# A nanobody against a DUF6891 domain-containing protein

The target, a DUF6891 domain-containing protein from Streptomycetaceae: MTQDTDTALSPDVLLEARERARELIRCGFQEPDEIAESLVEVLDDQGLTQEEAERIVAPLWTERLAEQAHWPETTDVDRLMDAFDLLEDQGIVAAMDFTCCAGCGYAEIGGEADEDSRGFVFFHQQDTEAAAAGRGLMLRYGAFSTGEAPGGETDGESDAESDAESEEAAGRRTAEIGRTVVAALEAVGLPVEWNGSPRTAIRVAPLEWLNRLPE

The starting nanobody, numbered sequentially along its chain: QVQLVESGGGLVQAGGSLRLSCAASGRTSSLYLMGWFRQAPGKEREFVAAINLSSGSTYYADSVKGRFTISRDNAKNTVYLQMNSLKPEDTAVYYCAASLSPFVPFLEEAYAYWGQGTQVTVSS

Co-folded model of the target and the binder:
């Protein structure tokens, strides 16, 4: 019943939608309908519908597929995936495009572990966006804590005592995971920037973000 | 969804003691860590201490180990920081923080919830 005159989008909304779609396409983890959903989440109050978003995404997706046909057989992103496989073989949970942000990633990464997991590495969706924009990739990492030492209420023996762990001791375990991550990245030929501190993320740079679109 | 309220800050002479409290309210069952960070004027906020709410494991910055003790009362959803042998360099705003992750207890980025802070001033 509603006429088409109510669905006209401003040129500014169309420009913003196209630019955001290109950003998400460059990241390379979402399907076309998921990208369209992401556009609507931001722009629906400005008149963008799912159908309009899908029409914006489709030609941009086709352009990317044509572009990737000329990429090298092995890209830096392929090497990154190989490094993550090497890390999984060493008991490190390695997650790509994992959650929206660092805080969520730290909260959720434990769900990816099994009882033999030593630690983790991940980059989140905003890290992917930065990498796709040419700013390098930031990796978050840590040791899965063995902080299962009982507090006073869980041991049946009064002389067992939990040692308080220093920040430095906990940091050493985290840094060990960091060194393992760096070694895997270097083994696949990726350049790494890291000062050895467990308080800083590991940066992969320069990194050409050529991530093939999902099928 | 979680609120943290600090109390117990104040002015104390060097060598003295203070006890800080942090009460958590809201959906606290998802919390794994509670801890303390501090920020002196003109400096970055730094880790002080944390406790795992399930295991009771504790973690301390090297600068406070042996002088400060973190403890918990899970029935009250409250964490305490007993600060002994205070030094002028302990002067800071102390923030309570809580994390949905048990990993990397010293990393500010891993803490989702923050209190408003309480001033501790140690005079010489």
């Amino acid at each position: 019943m509603t006429q088409d005159t109510d669905t006209a989008l401003s040129p500014d909304v169309l420009l913003e939608a196209r630019e955001r779609a290109r950003e998400l396409i460059r990241c390379g983890f979402q399907e076309p309908d998921e990208i369209a959903e992401s556009l609507v989440e931001v722009l629906d109050d400005q008149g963008l519908t799912q159908e309009e978003a899908e029409r914006i995404v489709a030609p941009l997706w086709t352009e990317r597929l044509a572009e990737q046909a000329h990429w090298p057989e092995t890209t830096d992103v392929d090497r990154l995936m190989d490094a993550f496989d090497l890390l999984e073989d060493q008991g490190i949970v390695a997650a790509m495009d994992f959650t929206c942000c660092a805080g969520c990633g730290y909260a959720e990464i434990g769900g990816e572990a099994d009882e033999d997991s030593r630690g983790f590495v991940f980059f989140h969706q905003q890290d992917t966006e930065a990498a796709a924009a040419g700013r390098g990739l930031m990796l978050r990492y840590g040791a899965f804590s063995t902080g299962e030492a009982p507090g006073g209420e869980t041991d049946g023996e009064s002389d067992a005592e939990s040692d308080a762990e220093s920040e430095e001791a906990a940091g050493r375990r985290t840094a060990e995971i960091g060194r393992t991550v760096v070694a895997a990245l270097e083994a696949v030929g990726l350049p790494v920037e890291w000062n050895g501190s467990p308080r800083t993320a590991i940066r992969v740079a320069p990194l050409e973000w050529l991530n093939r679109l999902p099928e | 969804q979680v609120q943290l309220v600090e109390s117990g800050g104040g002015l104390v002479q060097a060598g003295g003691s203070l006890r800080l409290s942090c009460a958590a309210s809201g959906r606290t069952s998802s919390l794994y860590l509670m801890g303390w960070f501090r920020q002196a004027p003109g400096k970055e906020r730094e880790f002080v201490a944390a406790i795992n709410l399930s295991s009771g494991s504790t973690y301390y910055a090297d600068s406070v180990k042996g002088r400060f003790t973190i403890s918990r009362d899970n029935a009250k959803n409250t964490v305490y920081l007993q600060m002994n042998s205070l030094k002028p360099e302990d002067t800071a705003v102390y923030y309570c923080a809580a994390s949905l992750s048990p990993f990397v207890p010293f990393l500010e980025e891993a803490y989702a919830y923050w209190g408003q802070g309480t001033q501790v001033t140690v005079s010489s």

All structures and outcomes described here were computed, and none was measured.

## 1. V104L+E109S

In the binder's CDR3, Val104 and Glu109 both rested on target Tyr106, and Glu109 also touched Ala102 and formed a salt bridge with Arg140. With V104L+E109S, the binder likely ranked far below the starting design. No reliable complex emerged. Serine could not preserve the salt bridge, and leucine may have crowded the site, but either could have been responsible.

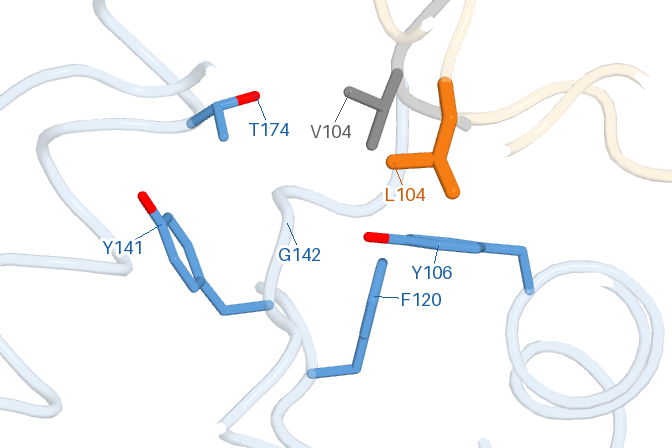
V104L laid onto the earlier pose near target Tyr106 and Phe120, with the old side chain gray, the new one orange and target residues blue. Dashes in these pictures mark polar contacts in a single prediction; the text follows the consensus of the predictions, so the two can differ.

## 2. Y59W+S101D

Binder Tyr59, in CDR2, lay against target Glu165, while Ser101, in CDR3, packed against target Tyr106 and hydrogen-bonded to its backbone. Compared with the starting design, Y59W+S101D was predicted to reduce affinity sharply. The binder could not be placed with confidence. Aspartate may have suited serine's close backbone contact poorly, although tryptophan's bulk was another possible cause.

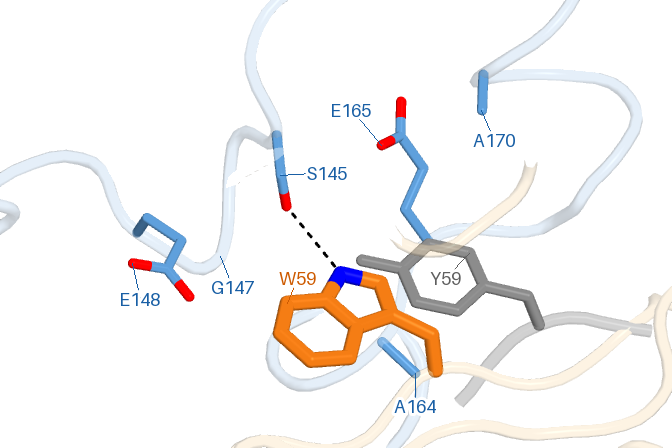
Y59W with target Glu148, Ala164 and Glu165.

## 3. L100R+A112E

In CDR3, Leu100 touched target Ala107, and Ala112 had no lasting contact. Introducing L100R+A112E raised the predicted affinity, and this mutant became the best design so far. Arg100 kept the Ala107 contact, and Glu112 reached target Gly103. The two long side chains may have covered more of this helix, though their contributions were not separated.

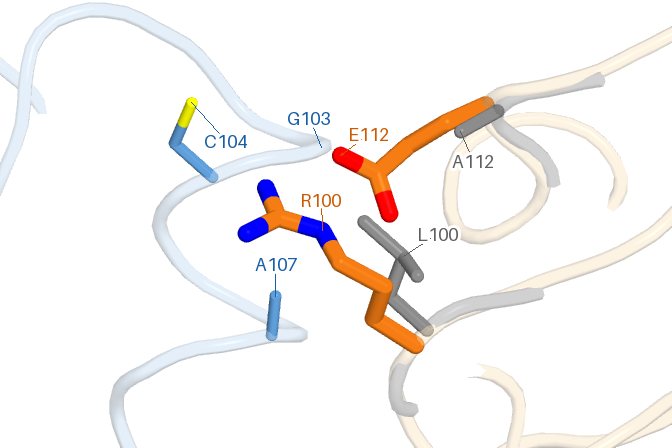
L100R+A112E with target Gly103, Cys104 and Ala107.

## 4. S101N+F106V

Binder Ser101 bonded to the target backbone at Tyr106. Binder Phe106, also in CDR3, lay between a target helix (Glu167, Ala170, Gly171, Thr174) and a loop (Pro198, Arg199). With S101N+F106V present, the modelled hold was far looser than that of the best design so far. No dependable pose was found. Valine was probably too small to replace the ring, and asparagine may have disturbed the hydrogen bond.

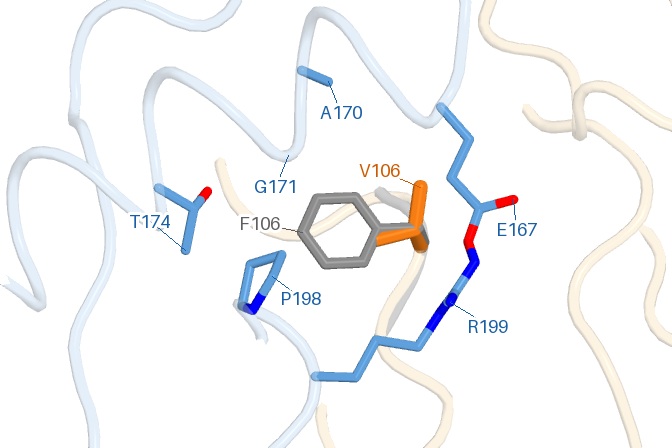
F106V laid onto the earlier pose among target Glu167, Ala170, Thr174, Pro198 and Arg199.

## 5. Y32A+S57G

Binder Tyr32, in CDR1, made no persistent contact, and Ser57, in CDR2, grazed target Glu148. When introduced, Y32A+S57G improved predicted binding, giving a new best design so far. Ala32 remained out of contact, and Gly57 merely brushed Glu148 and Ala149. These contacts did not explain the gain.

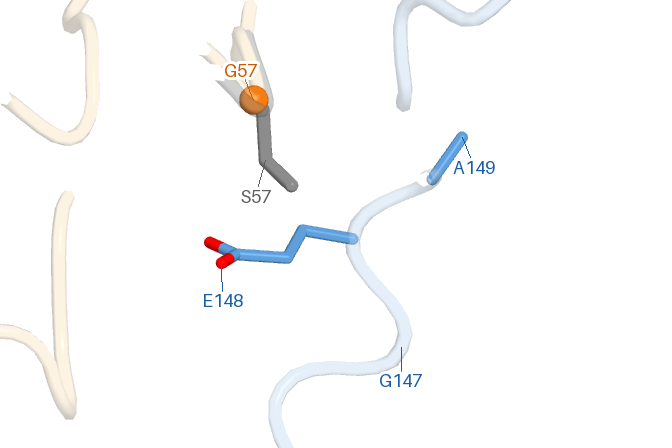
S57G with target Gly147, Glu148 and Ala149.

## 6. A110L+E112D

In CDR3, Ala110 sat against target Tyr106 and Glu112 against target Gly103. With A110L+E112D, the binder likely ranked below the best design so far. Leu110 still met Tyr106, which gained a hydrogen bond from binder Glu109 but lost contact with Val104. Asp112 scarcely reached Gly103, so the shorter acid may have cost useful packing, though leucine's part was unresolved.

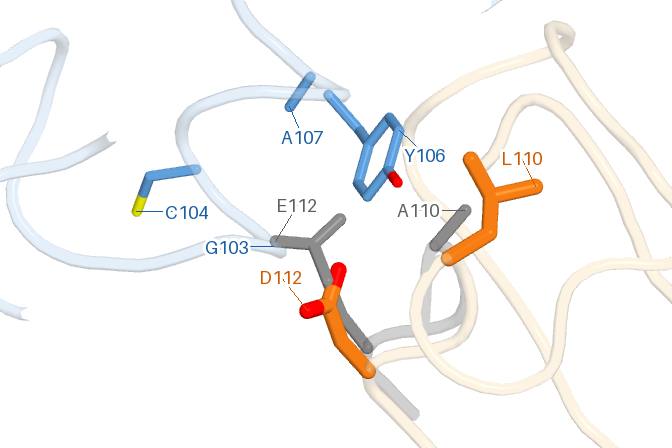
A110L+E112D with target Gly103, Tyr106 and Ala107.

## 7. F106D+A110P

Binder Phe106 filled the site between target Ala170 and Pro198, and Ala110 touched target Tyr106. Compared with the best design so far, F106D+A110P was predicted to reduce affinity greatly. The complex could not be modelled reliably. Aspartate presumably removed ring packing and brought negative charge near target Glu167, while proline may have strained CDR3.

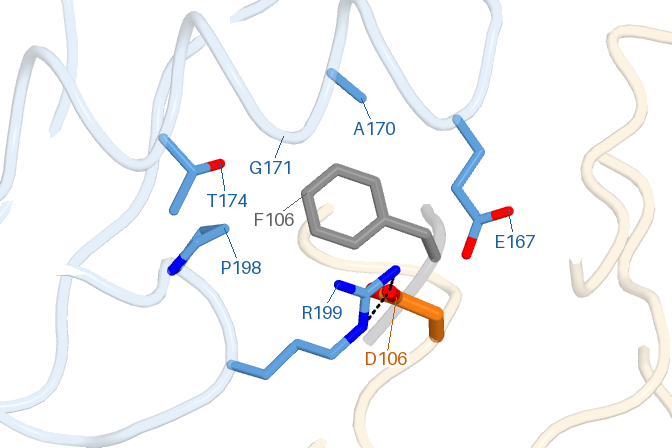
F106D with target Glu167, Ala170, Pro198 and Arg199.

## 8. G56R+P102L

Binder Gly56, in CDR2, skimmed target Gly151 and Gly152, and Pro102, in CDR3, skimmed Thr146. Introducing G56R+P102L lowered the predicted affinity. Neither new residue held a contact. Binder Tyr60 lost its packing on Ala164 and its backbone bond to Glu165, and Glu109 lost its packing on Tyr106. These wider losses suggested that the glycine, the proline or both had helped shape the loops.

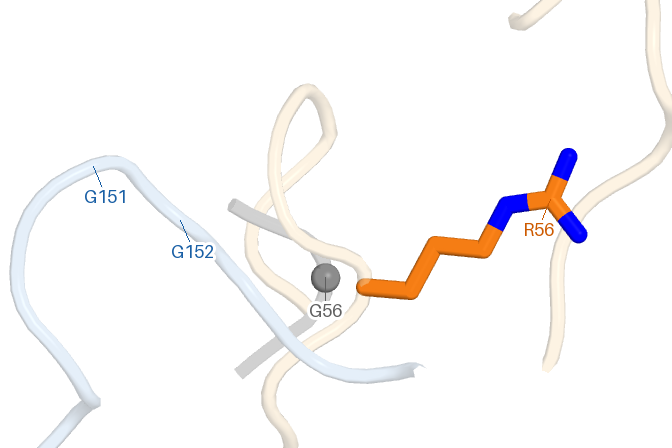
G56R with target Gly151 and Gly152.

## 9. Y59M+L107R

In the best design so far, Tyr59 hydrogen-bonded to target Glu148 and touched Glu165, while Leu107, in CDR3, lay against target Tyr106 and Arg199. With Y59M+L107R present, the modelled hold stayed about the same, and the mutant was not kept. Met59 packed against Glu165, Glu167 and Ala170. Arg107 hydrogen-bonded to Tyr106 and to the backbone of Tyr141 and Pro198. These gains may have been offset by losses, including the Glu148 bond and binder Tyr60's contact with Ala164.

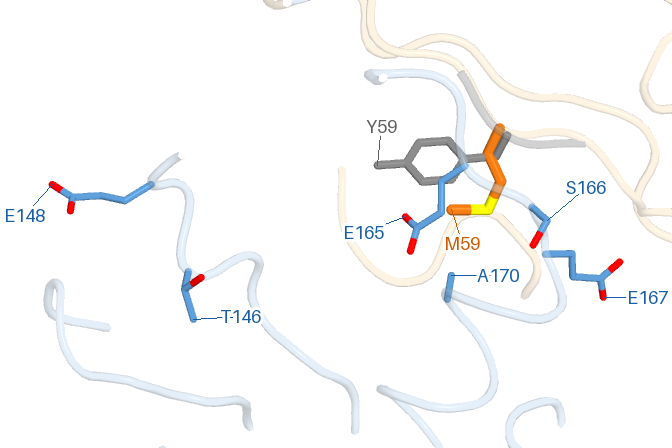
Y59M with target Glu148, Glu165, Glu167 and Ala170.

## 10. G57F+A110N

Binder Gly57 lightly touched target Glu148 and Ala149, and Ala110 rested on target Tyr106. When introduced, G57F+A110N had little effect on predicted binding and was not carried forward. Phe57 spread over Gly147, Glu148 and Asp163 through Glu165, binder Thr58 gained backbone bonds to Asp163, and Asn110 stayed against Tyr106. Binder Phe103 and Val104, however, lost contact with target Ile109 and Tyr106, respectively, perhaps cancelling any benefit.

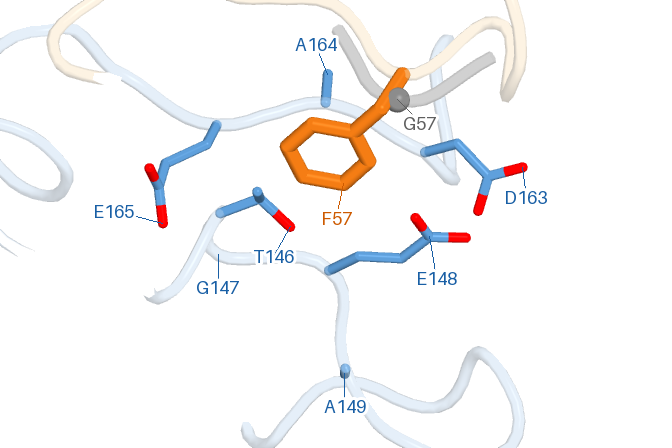
G57F with target Gly147, Glu148, Asp163 and Glu165.

## 11. S55A+F106D

Binder Ser55, in CDR2, hydrogen-bonded to target Glu148, and Phe106 occupied its site between helix and loop. With S55A+F106D, the binder likely ranked far below the best design so far. Again no credible pose emerged. Three mutants lacking Phe106 had now fared this way with different accompanying replacements, pointing to loss of the ring as the probable cause.

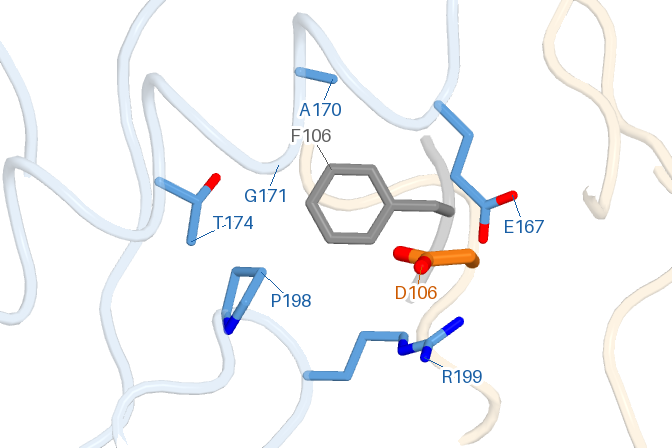
F106D with target Glu167, Gly171, Thr174 and Arg199.

## 12. S55D+G57S

Binder Ser55 bonded to target Glu148, which Gly57 brushed along with Ala149. Compared with the best design so far, S55D+G57S was predicted to roughly preserve affinity, and it was not adopted. Neither new residue kept a steady contact. The Ser55 hydrogen bond therefore seemed dispensable, and glycine at 57 was apparently not essential.

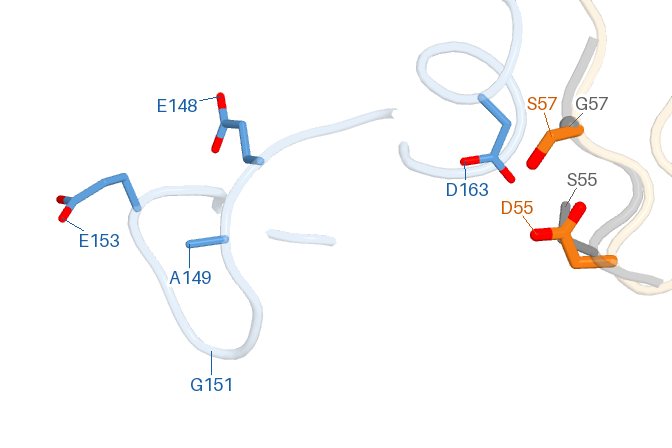
S55D+G57S with target Glu148, Ala149 and Asp163.

## 13. R100Y+F103Y

In CDR3, Arg100 touched target Ala107, and Phe103 nestled against target Ile109, Gly110, Phe120 and Phe144. Introducing R100Y+F103Y lowered the predicted affinity. Tyr103 retained the same partners, whereas Tyr100 only grazed Ala107. The rigid ring at 100 may have followed the helix less well than flexible arginine.

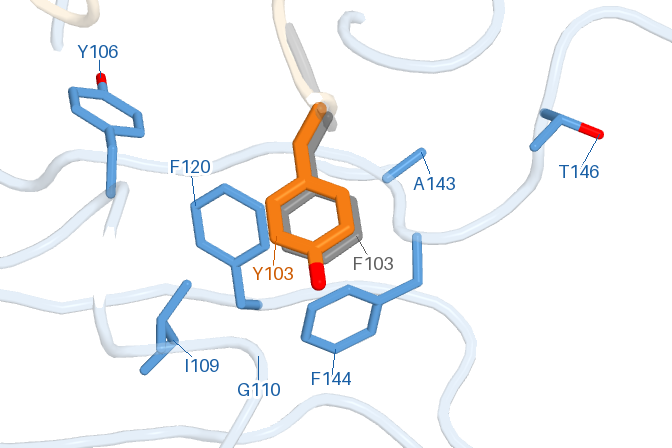
F103Y with target Ile109, Gly110, Phe120 and Phe144.

## 14. N52R+P102T

Binder Asn52, in CDR2, packed against and hydrogen-bonded to target Glu148, while Pro102 lightly touched Thr146. With N52R+P102T present, the modelled hold loosened. Despite its positive charge, Arg52 formed no salt bridge with Glu148 and only brushed Thr146, and Thr102 held no contact. Binder Arg100 gained a salt bridge with target Glu108, but Glu109 lost its packing on Tyr106. That loss had also accompanied P102L, hinting that proline supported CDR3's shape.

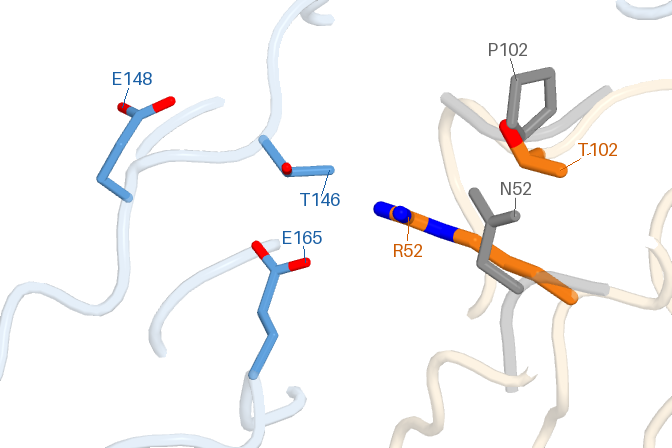
N52R+P102T with target Thr146, Glu148 and Glu165.

## 15. F103Y+A110V

Binder Phe103 lay against target Ile109, Gly110, Phe120 and Phe144, and Ala110 against target Tyr106. When introduced, F103Y+A110V improved predicted binding, and both replacements were kept. Both residues retained their partners, although binder Val104 lost contact with Tyr106. Valine may have fitted that ring more snugly than alanine, but neither replacement was tested alone. The result also suggested that R100Y had been the liability in mutant 13.

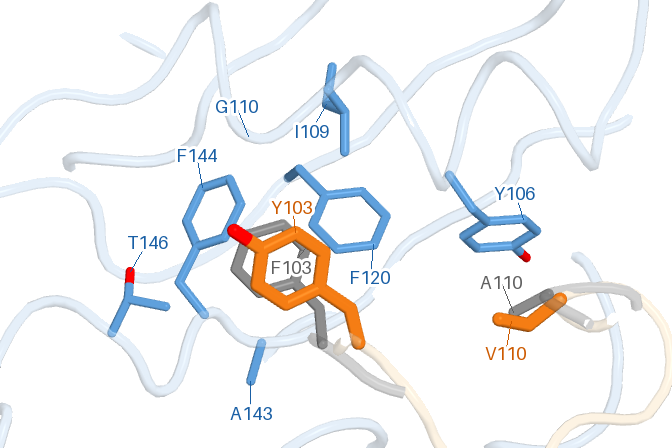
F103Y+A110V with target Tyr106, Ile109, Phe120 and Phe144.

## What the predictions favored

The best design overall carried Y32A+S57G+L100R+F103Y+A110V+A112E. It had a confidently modelled interface and was predicted to bind far better than the starting nanobody.

Its sequence: QVQLVESGGGLVQAGGSLRLSCAASGRTSSLALMGWFRQAPGKEREFVAAINLSSGGTYYADSVKGRFTISRDNAKNTVYLQMNSLKPEDTAVYYCAASRSPYVPFLEEVYEYWGQGTQVTVSS

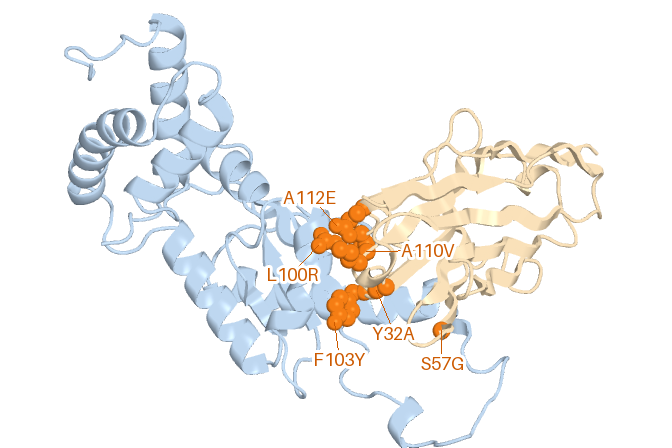
The final complex, with the target pale blue, the binder pale orange and side chains that differ from the start as orange spheres.

The predictions favored two aromatic anchors in CDR3: phenylalanine at binder position 106, between the target's Glu167–Thr174 helix and Pro198–Arg199 loop, and tyrosine or phenylalanine at 103, against target Ile109, Phe120 and Phe144. Around target Tyr106, they favored small Ser101 for its backbone hydrogen bond, Glu109 for its salt bridge to Arg140, and a compact residue such as valine at 110. Long, flexible Arg100 and Glu112 suited the same helix. Binder Thr58 and Tyr60 added backbone bonds to target Glu165 and Glu167, whereas extra contacts from positions 57 and 107 brought no net gain.

Because replacements came in pairs, the cautions remained inferences. The clearest was against a small or acidic residue at binder position 106. The predictions also disfavored mutants that replaced Ser101, Pro102 or Glu109, put arginine at 52 or 56, placed a ring at 100, or shortened Glu112.